Engineer: How does a binder grip a site that mixes acidic and basic side chains with exposed backbone? The target is a GNAT family N-acetyltransferase: MYIEYKRLTEKELDTFIEMRINQLREEGAKEEIDLVPALKEYYTHHMADGTFVSWLAFDGEKIIGTSGMSFVEKPPYFGCPSGRIGLLSSMFTDPEYRRKGIARELLSRVVKDAREYGCGTIQITASDMGVKLYTDFGFVHNGNFMQYKL

The starting minibinder has 79 residues: SLMSEEDKKRAYKVMDYTLDQVLDGYEPGELDEEQEVDVINIAFQIFISRLIENEYEFDEEELEELRKEAFSRGYAYLN

In silico complex, binder last:
């Protein structure tokens, strides 16, 4: 098996967006709006200014795994004096390629990018909390999230 | 009940996806009974969070039904 790891560029962006929407669909999205324009604007802007990064796993020309990290800023606090937070997203591995270390490699690469960006912590969205990959890597579950929808 | 039959069908697909995602990588016999309960409960909490985020509505009886089914399927997945 020959797996190659590369950073996401504009070349792969259309495919990456399709994979993102498919993952959101699997997570229960009802798709009442077309999310493609908003995603394209988000990734184009934040890839250009370095506040979104992604690593892709390739088998030949096929993308079989993804990872993503958004860098955001909050008011500094004692647990994160820089105020810089890495928001992990778009972690996916093709089911036929599981248990080959691909997800861990993709995770390691975006974690390194977050460290180099100066993030004090990395947070997983609610949709990714508690997966064995993350706990084995060293993530800790924290269930103190509350939400008010506007 | 608050869930339509269509939303209920979607919710069970989300449940299966979430259980597969969270429980992937555990070998048979790797977890003791208490640990099995803990990881399935994590998957259930993620599953419910996904339903809430995507504006699924359910009452207390439906929530308990989903919980029972998630544990039934989770145990089957781990064994």
């Amino acid at each position: 098996m020959y797996i190659e790891y590369k950073r996401l560029t504009e070349k792969e962006l259309d495919t990456f967006i399709e994979m993102r929407i498919n993952q959101l669909r699997e997570e229960g999205a009802k798709e009442e709006i077309d999310l493609v324009p908003a995603l394209k604007e988000y990734y184009t802007h934040h890839m250009a200014d370095g506040t979104f990064v992604s690593w892709l796993a390739f088998d030949g020309e096929k993308i079989i795994g993804t990872s993503g990290m958004s860098f955001v800023e909050k008011p500094p606090y004692f647990g994160c004096p820089s105020g810089r937070i890495g928001l992990l997203s778009s972690m996916f591995t093709d089911p036929e390629y599981r248990r080959k270390g691909i997800a861990r490699e993709l995770l390691s690469r975006v974690v390194k990018d977050a460290r180099e960006y100066g993030c004090g912590t990395i947070q997983i969205t609610a949709s990714d909390m508690g997966v064995k990959l993350y706990t084995d890597f060293g993530f800790v579950h924290n269930g103190n999230f509350m939400q008010y929808k506007l | 009940s608050l869930m339509s039959e269509e939303d209920k069908k979607r919710a069970y697909k989300v449940m299966d996806y979430t259980l597969d995602q969270v429980l992937d990588g555990y070998e048979p016999g790797e977890l003791d009974e208490e640990q099995e309960v803990d990881v399935i409960n994590i998957a259930f909490q993620i599953f419910i969070s996904r339903l809430i985020e995507n504006e699924y509505e359910f009452d207390e009886e439906e929530l308990e039904e989903l919980r029972k089914e998630a544990f039934s399927r989770g145990y089957a997945y781990l064994n």

Analyst: It has to match charge locally while fitting against that backbone. All structures and changes in binding here are predictions, not measurements. Each step is compared with the parent sequence, the best design so far.

Engineer: Binder R10 lies against the like-charged target K30, while D20 and E55 form salt bridges with target R98 and K149. Which way, if any, do R10Q, D20Q and E55D move binding?

Analyst: Downward, in the prediction, so the parent sequence stays. D55 keeps its bridge, but Q10 only grazes the target and Q20 hardly reaches target R98. Losing that charge pair probably contributes.

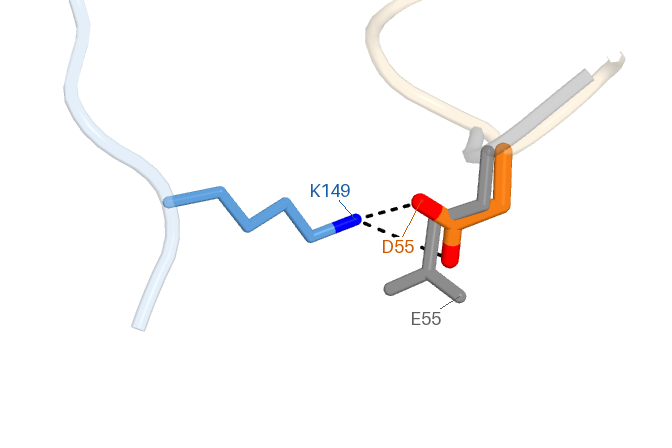
E55D beside target K149, with the old side chain gray, the new one orange and the target blue. In every panel, a dashed line is a polar contact in that particular model; the discussion ignores those that don't recur across predictions.

Engineer: Binder Y17 rests on target E26 and E27. Binder Y56 lies against target G28 and K30, hydrogen bonding to the G28 backbone. Does Y17R with Y56E lose or gain affinity?

Analyst: It loses a great deal of predicted affinity and is dropped. R17 pairs with target E26 but approaches the positive target R98. E56 makes little contact, and binder D7 loses its bridge to target K30. Charges seem poor substitutes for these rings.

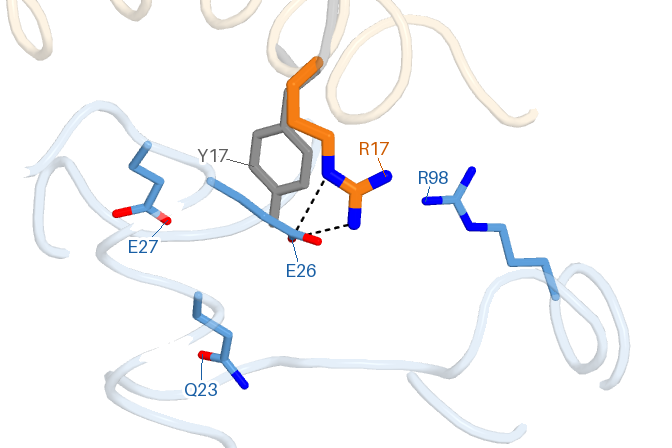
Y17R with target Q23, E26, E27 and R98.

Engineer: Binder R50 bridges to target E27 and hydrogen bonds to the target S127 backbone. Should R50N bind worse, combined with R10Q and E55N near target K30 and K149?

Analyst: No, it should bind about the same, and the parent sequence stays. N50 still touches target E27, N55 hydrogen bonds to target K149, and binder Q21 and V22 gain backbone bonds to target G130 and V131. These may offset the lost bridges.

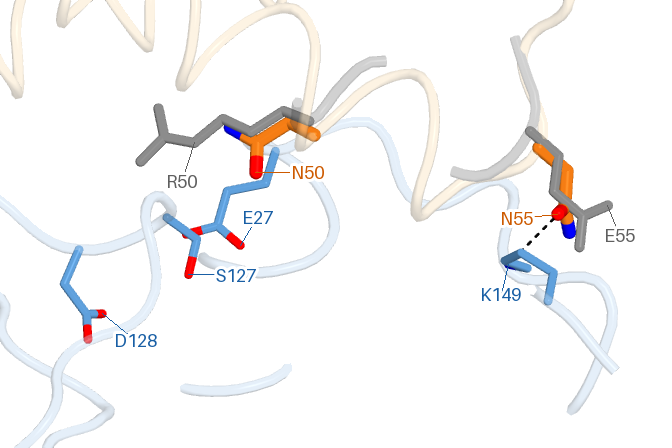
R50N and E55N with target E27, S127, D128 and K149.

Engineer: Where do Y17K and Y26Q take binding? They replace the ring on target E26 and E27 and a loop ring on target K132.

Analyst: Downward, as modelled, so neither is kept. K17 pairs with target E26 but sits near target R98, and Q26 only brushes target K132. Binder E27 and E30 lose their bridges to target R99 and K132. Either lost ring could be responsible.

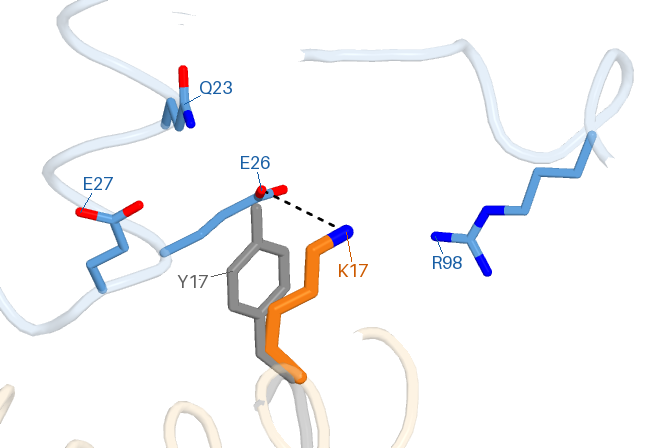
Y17K with target Q23, E26, E27 and R98.

Engineer: Binder L2, in a loop, and K8, in the first helix, have no lasting target contact. Do L2K and K8L lose or gain affinity?

Analyst: Neither is predicted, and the parent sequence stays. Both positions remain off the interface. Binder E30 loses its bridge to target K132, which suggests that pair is dispensable.

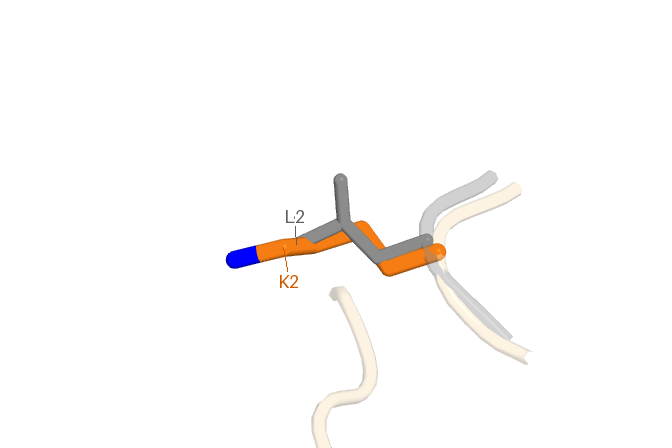
L2K, with no target residue near enough to draw.

Engineer: Should R10M and Y17N, replacing contacts with target K30, E26 and E27, bind worse than the parent sequence?

Analyst: Yes, weaker binding is expected, so they are dropped. M10 makes no stable contact, and N17 hydrogen bonds to the target E26 backbone. That bond may not repay the ring's lost packing.

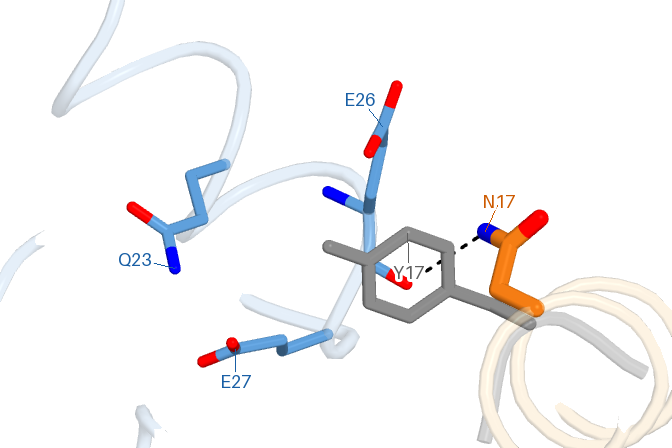
Y17N with target Q23, E26 and E27.

Engineer: Binder D24 rests on target R98, S49 grazes target A126, and E53 hydrogen bonds to target Q147. Which way do D24E, S49A and E53A move binding?

Analyst: Predicted binding stays put, as does the parent sequence. E24 makes a backbone hydrogen bond with target R99, while neither alanine holds a contact. The bond to target Q147 appears nonessential in this combination.

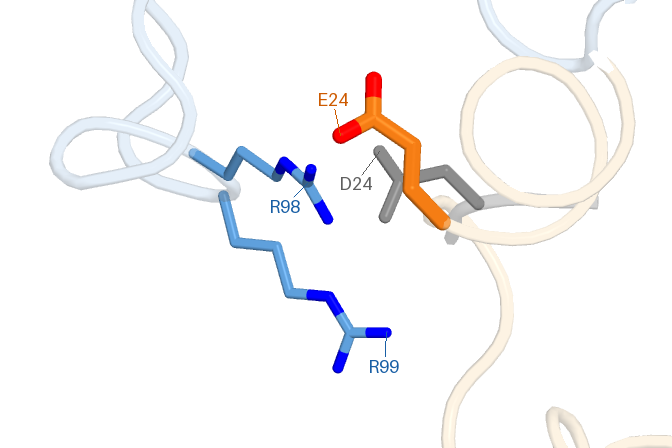
D24E with target R98 and R99.

Engineer: R10G, Y17W and E53H alter the contacts with target K30, the E26 and E27 pair, and Q147. Is affinity lost or gained?

Analyst: Computed affinity is lost, and the set is discarded. W17 lies against target E26 and F92 but leaves E27, while G10 and H53 disengage. The larger ring may fit poorly, or glycine may loosen the first helix.

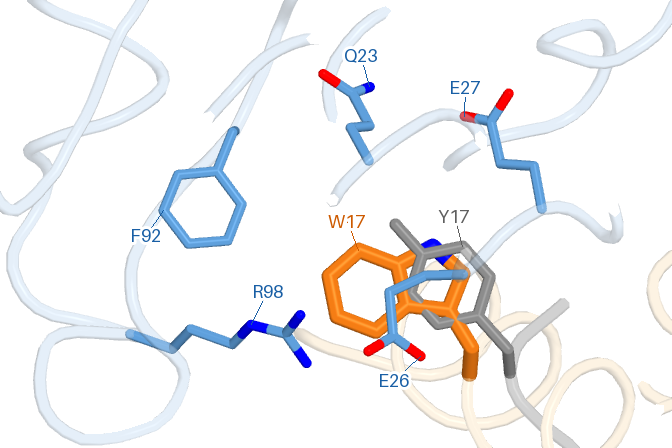
Y17W with target Q23, E26, E27, F92 and R98.

Engineer: In the binder's loops, G25 skims target R99 and K132, and Y56 covers target G28 and K30. Should G25E with Y56Q bind worse?

Analyst: Yes, it is predicted to be worse and is not kept. E25 settles against target K132, but Q56 loses hold. The bridges from binder D7 and E30 also go, as does Y17's packing against target E27. Y56 may steady its neighborhood.

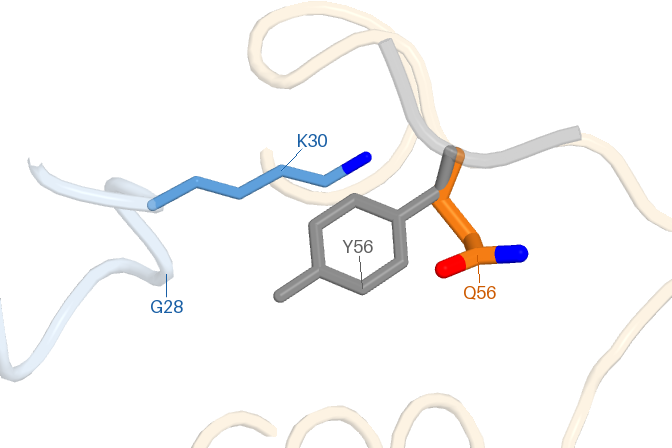
Y56Q with target G28 and K30.

Engineer: On the binder's second helix, I46 touches target S127 and M129. Binder N54 lies over target G28 and A29 and hydrogen bonds to the target E27 backbone. Where do I46N and N54Q move binding?

Analyst: Downward in the model, so the parent sequence stands. N46 has no stable contact. Q54 keeps the packing but loses the bond, and binder Y56 stops packing against target G28. The extra methylene plausibly misplaces the amide.

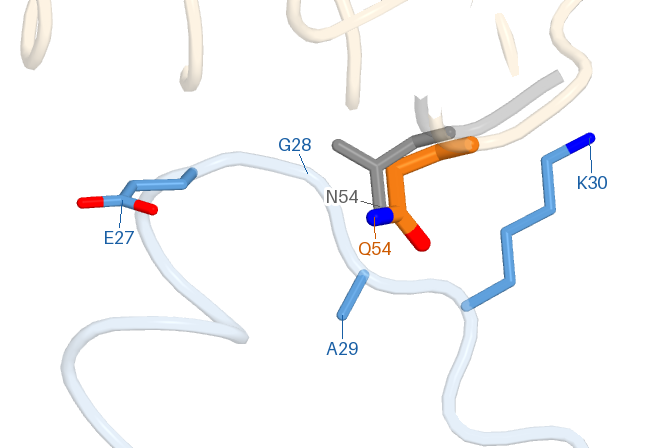
N54Q with target E27, G28, A29 and K30.

Engineer: Binder I42 sits on target G130, one turn from I46 on target S127 and M129. Do I42A and I46S lose or gain affinity?

Analyst: They gain predicted affinity and enter the parent sequence. A42 only brushes the target, S46 hydrogen bonds to the target S127 backbone, and binder Q21 and V22 now meet target V131 and G130. Smaller side chains may let the helices settle closer, though binder E30 loses its bridge.

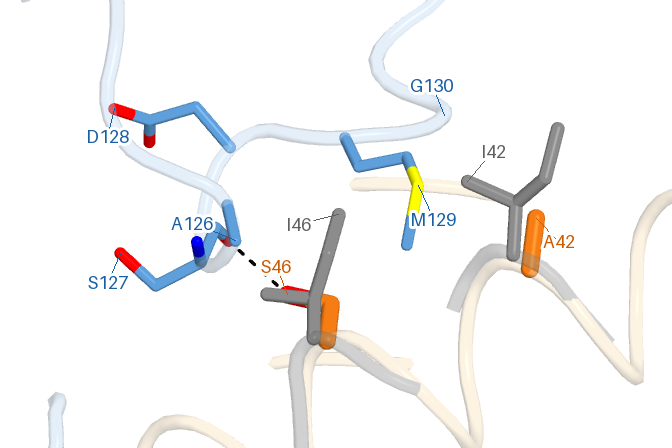
I46S and I42A with target A126, S127, D128, M129 and G130.

Engineer: Should Y17L, D20E and N54S bind worse? The old residues contact target E26, R98 and the E27 to A29 stretch, respectively.

Analyst: Yes, far worse by prediction, so they are dropped. L17 still packs and E20 still bridges. S54 bonds to the target G28 backbone but gives up asparagine's packing and its bond to target E27. That is a likely cost, although it is not isolated.

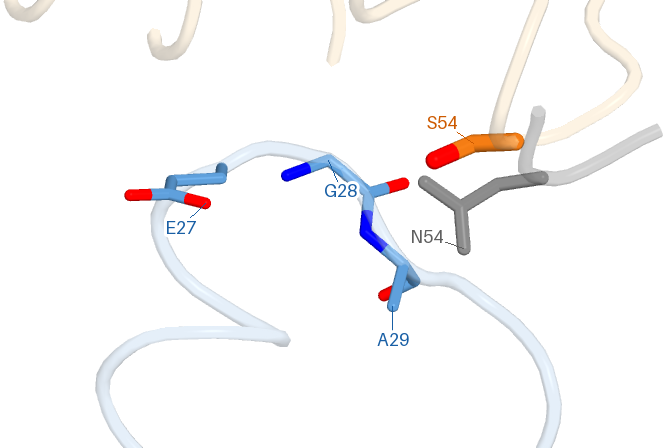
N54S with target E27, G28 and A29.

Engineer: Binder D20 and E55 pair with target R98 and K149, and G25 skims target R99 and K132. Which way do D20S, G25D and E55Q move binding?

Analyst: Downward, as computed, leaving the parent sequence unchanged. D25 rests on target K132, but S20 and Q55 make only glancing contact. The lost salt bridges probably outweigh the added packing.

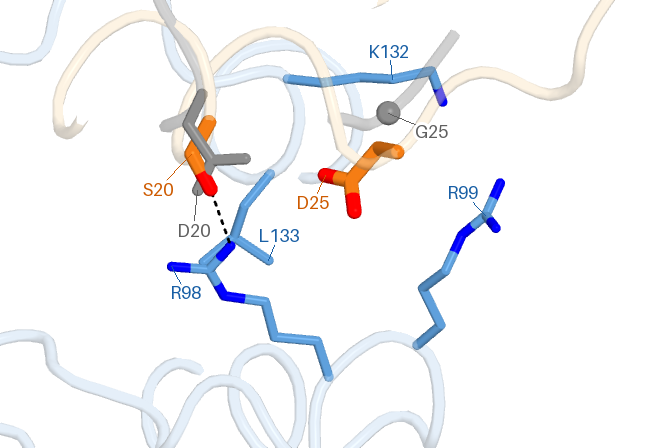
G25D and D20S with target R98, R99, K132 and L133.

Engineer: Binder Q21 touches target V131, and Q45 touches target M129. Binder R50 now bridges to target E27 and D128 and bonds to the S127 backbone. Do Q21R, Q45E and R50L lose or gain affinity?

Analyst: They gain modelled affinity, and all are carried forward. R21 takes over the pairing with target D128, L50 packs against target E27 and S127, and E45 mostly withdraws. Binder Y17 gains a hydrogen bond to target Q23, and S46 gains one to the target A126 backbone. Dividing charge pairing and packing between two positions may improve the fit.

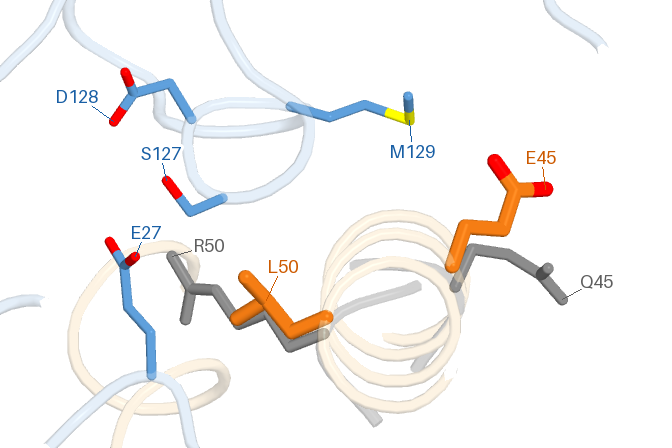
R50L and Q45E with target E27, S127, D128 and M129.

Engineer: Binder D24 now bridges to target R98, A42 grazes target M129 and G130, and L50 rests on target E27 and S127. Should D24E, A42K and L50F bind worse?

Analyst: Yes, much weaker binding is expected, and none is kept. E24 loses the bridge, K42 presses on target G130, and F50 keeps leucine's partners. Binder S46 loses its bond to target A126. Added bulk may disturb the close fit, since D24E is tolerated in an earlier combination, albeit with no bridge to lose.

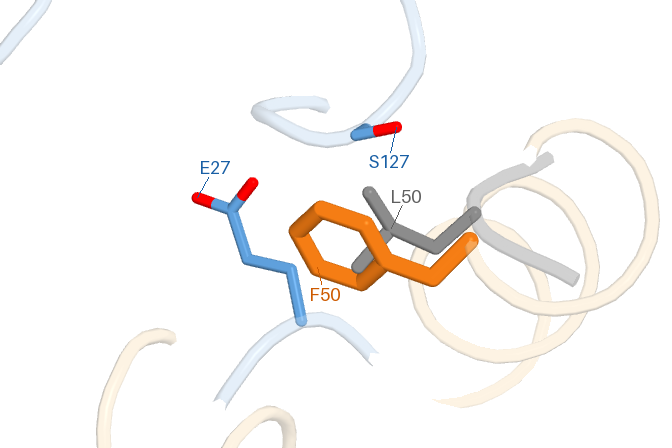
L50F with target E27 and S127.

Engineer: Binder Y17 bonds to target Q23 and covers E26 and E27, while binder E55 pairs with target K149. Where do Y17F and E55D move binding?

Analyst: In neither direction, by prediction, so the parent sequence stays. F17 keeps the packing without the hydrogen bond. D55 keeps the bridge and adds a backbone hydrogen bond with target K30. The ring seems to matter more than its hydroxyl.

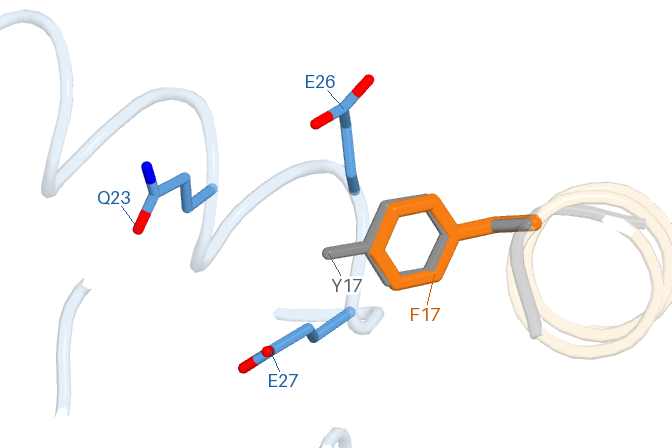
Y17F with target Q23, E26 and E27.

Engineer: Which design is best overall?

Analyst: The one carrying Q21R, I42A, Q45E, I46S and R50L: SLMSEEDKKRAYKVMDYTLDRVLDGYEPGELDEEQEVDVINAAFESFISLLIENEYEFDEEELEELRKEAFSRGYAYLN

It is predicted to bind far better than the start, with a confidently modelled interface.

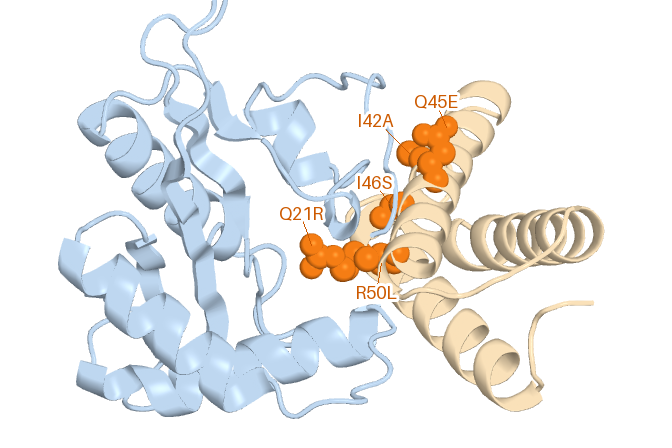
The final complex, with the target pale blue, the binder pale orange and side chains that differ from the start as orange spheres.

Engineer: What does this target want from a binder?

Analyst: The replacements come in groups, so single positions are judged by inference. Along target E26 to K30, the predictions favor tyrosine or phenylalanine at binder position 17, asparagine at 54 to bond with backbone, and tyrosine at 56. Against target A126 to G130, they favor small residues, with alanine at binder 42 and a hydrogen-bonding serine at 46. Alongside these come leucine at 50 and an arginine at 21 that reaches target D128. Binder aspartates 20 and 24 suit target R98, and either acid at 55 pairs with target K149.

The predictions disfavor combinations that remove the rings at binder 17 or 56, enlarge 17 to tryptophan, change the length of 54, neutralize 20, or put bulk back at 42 and 50.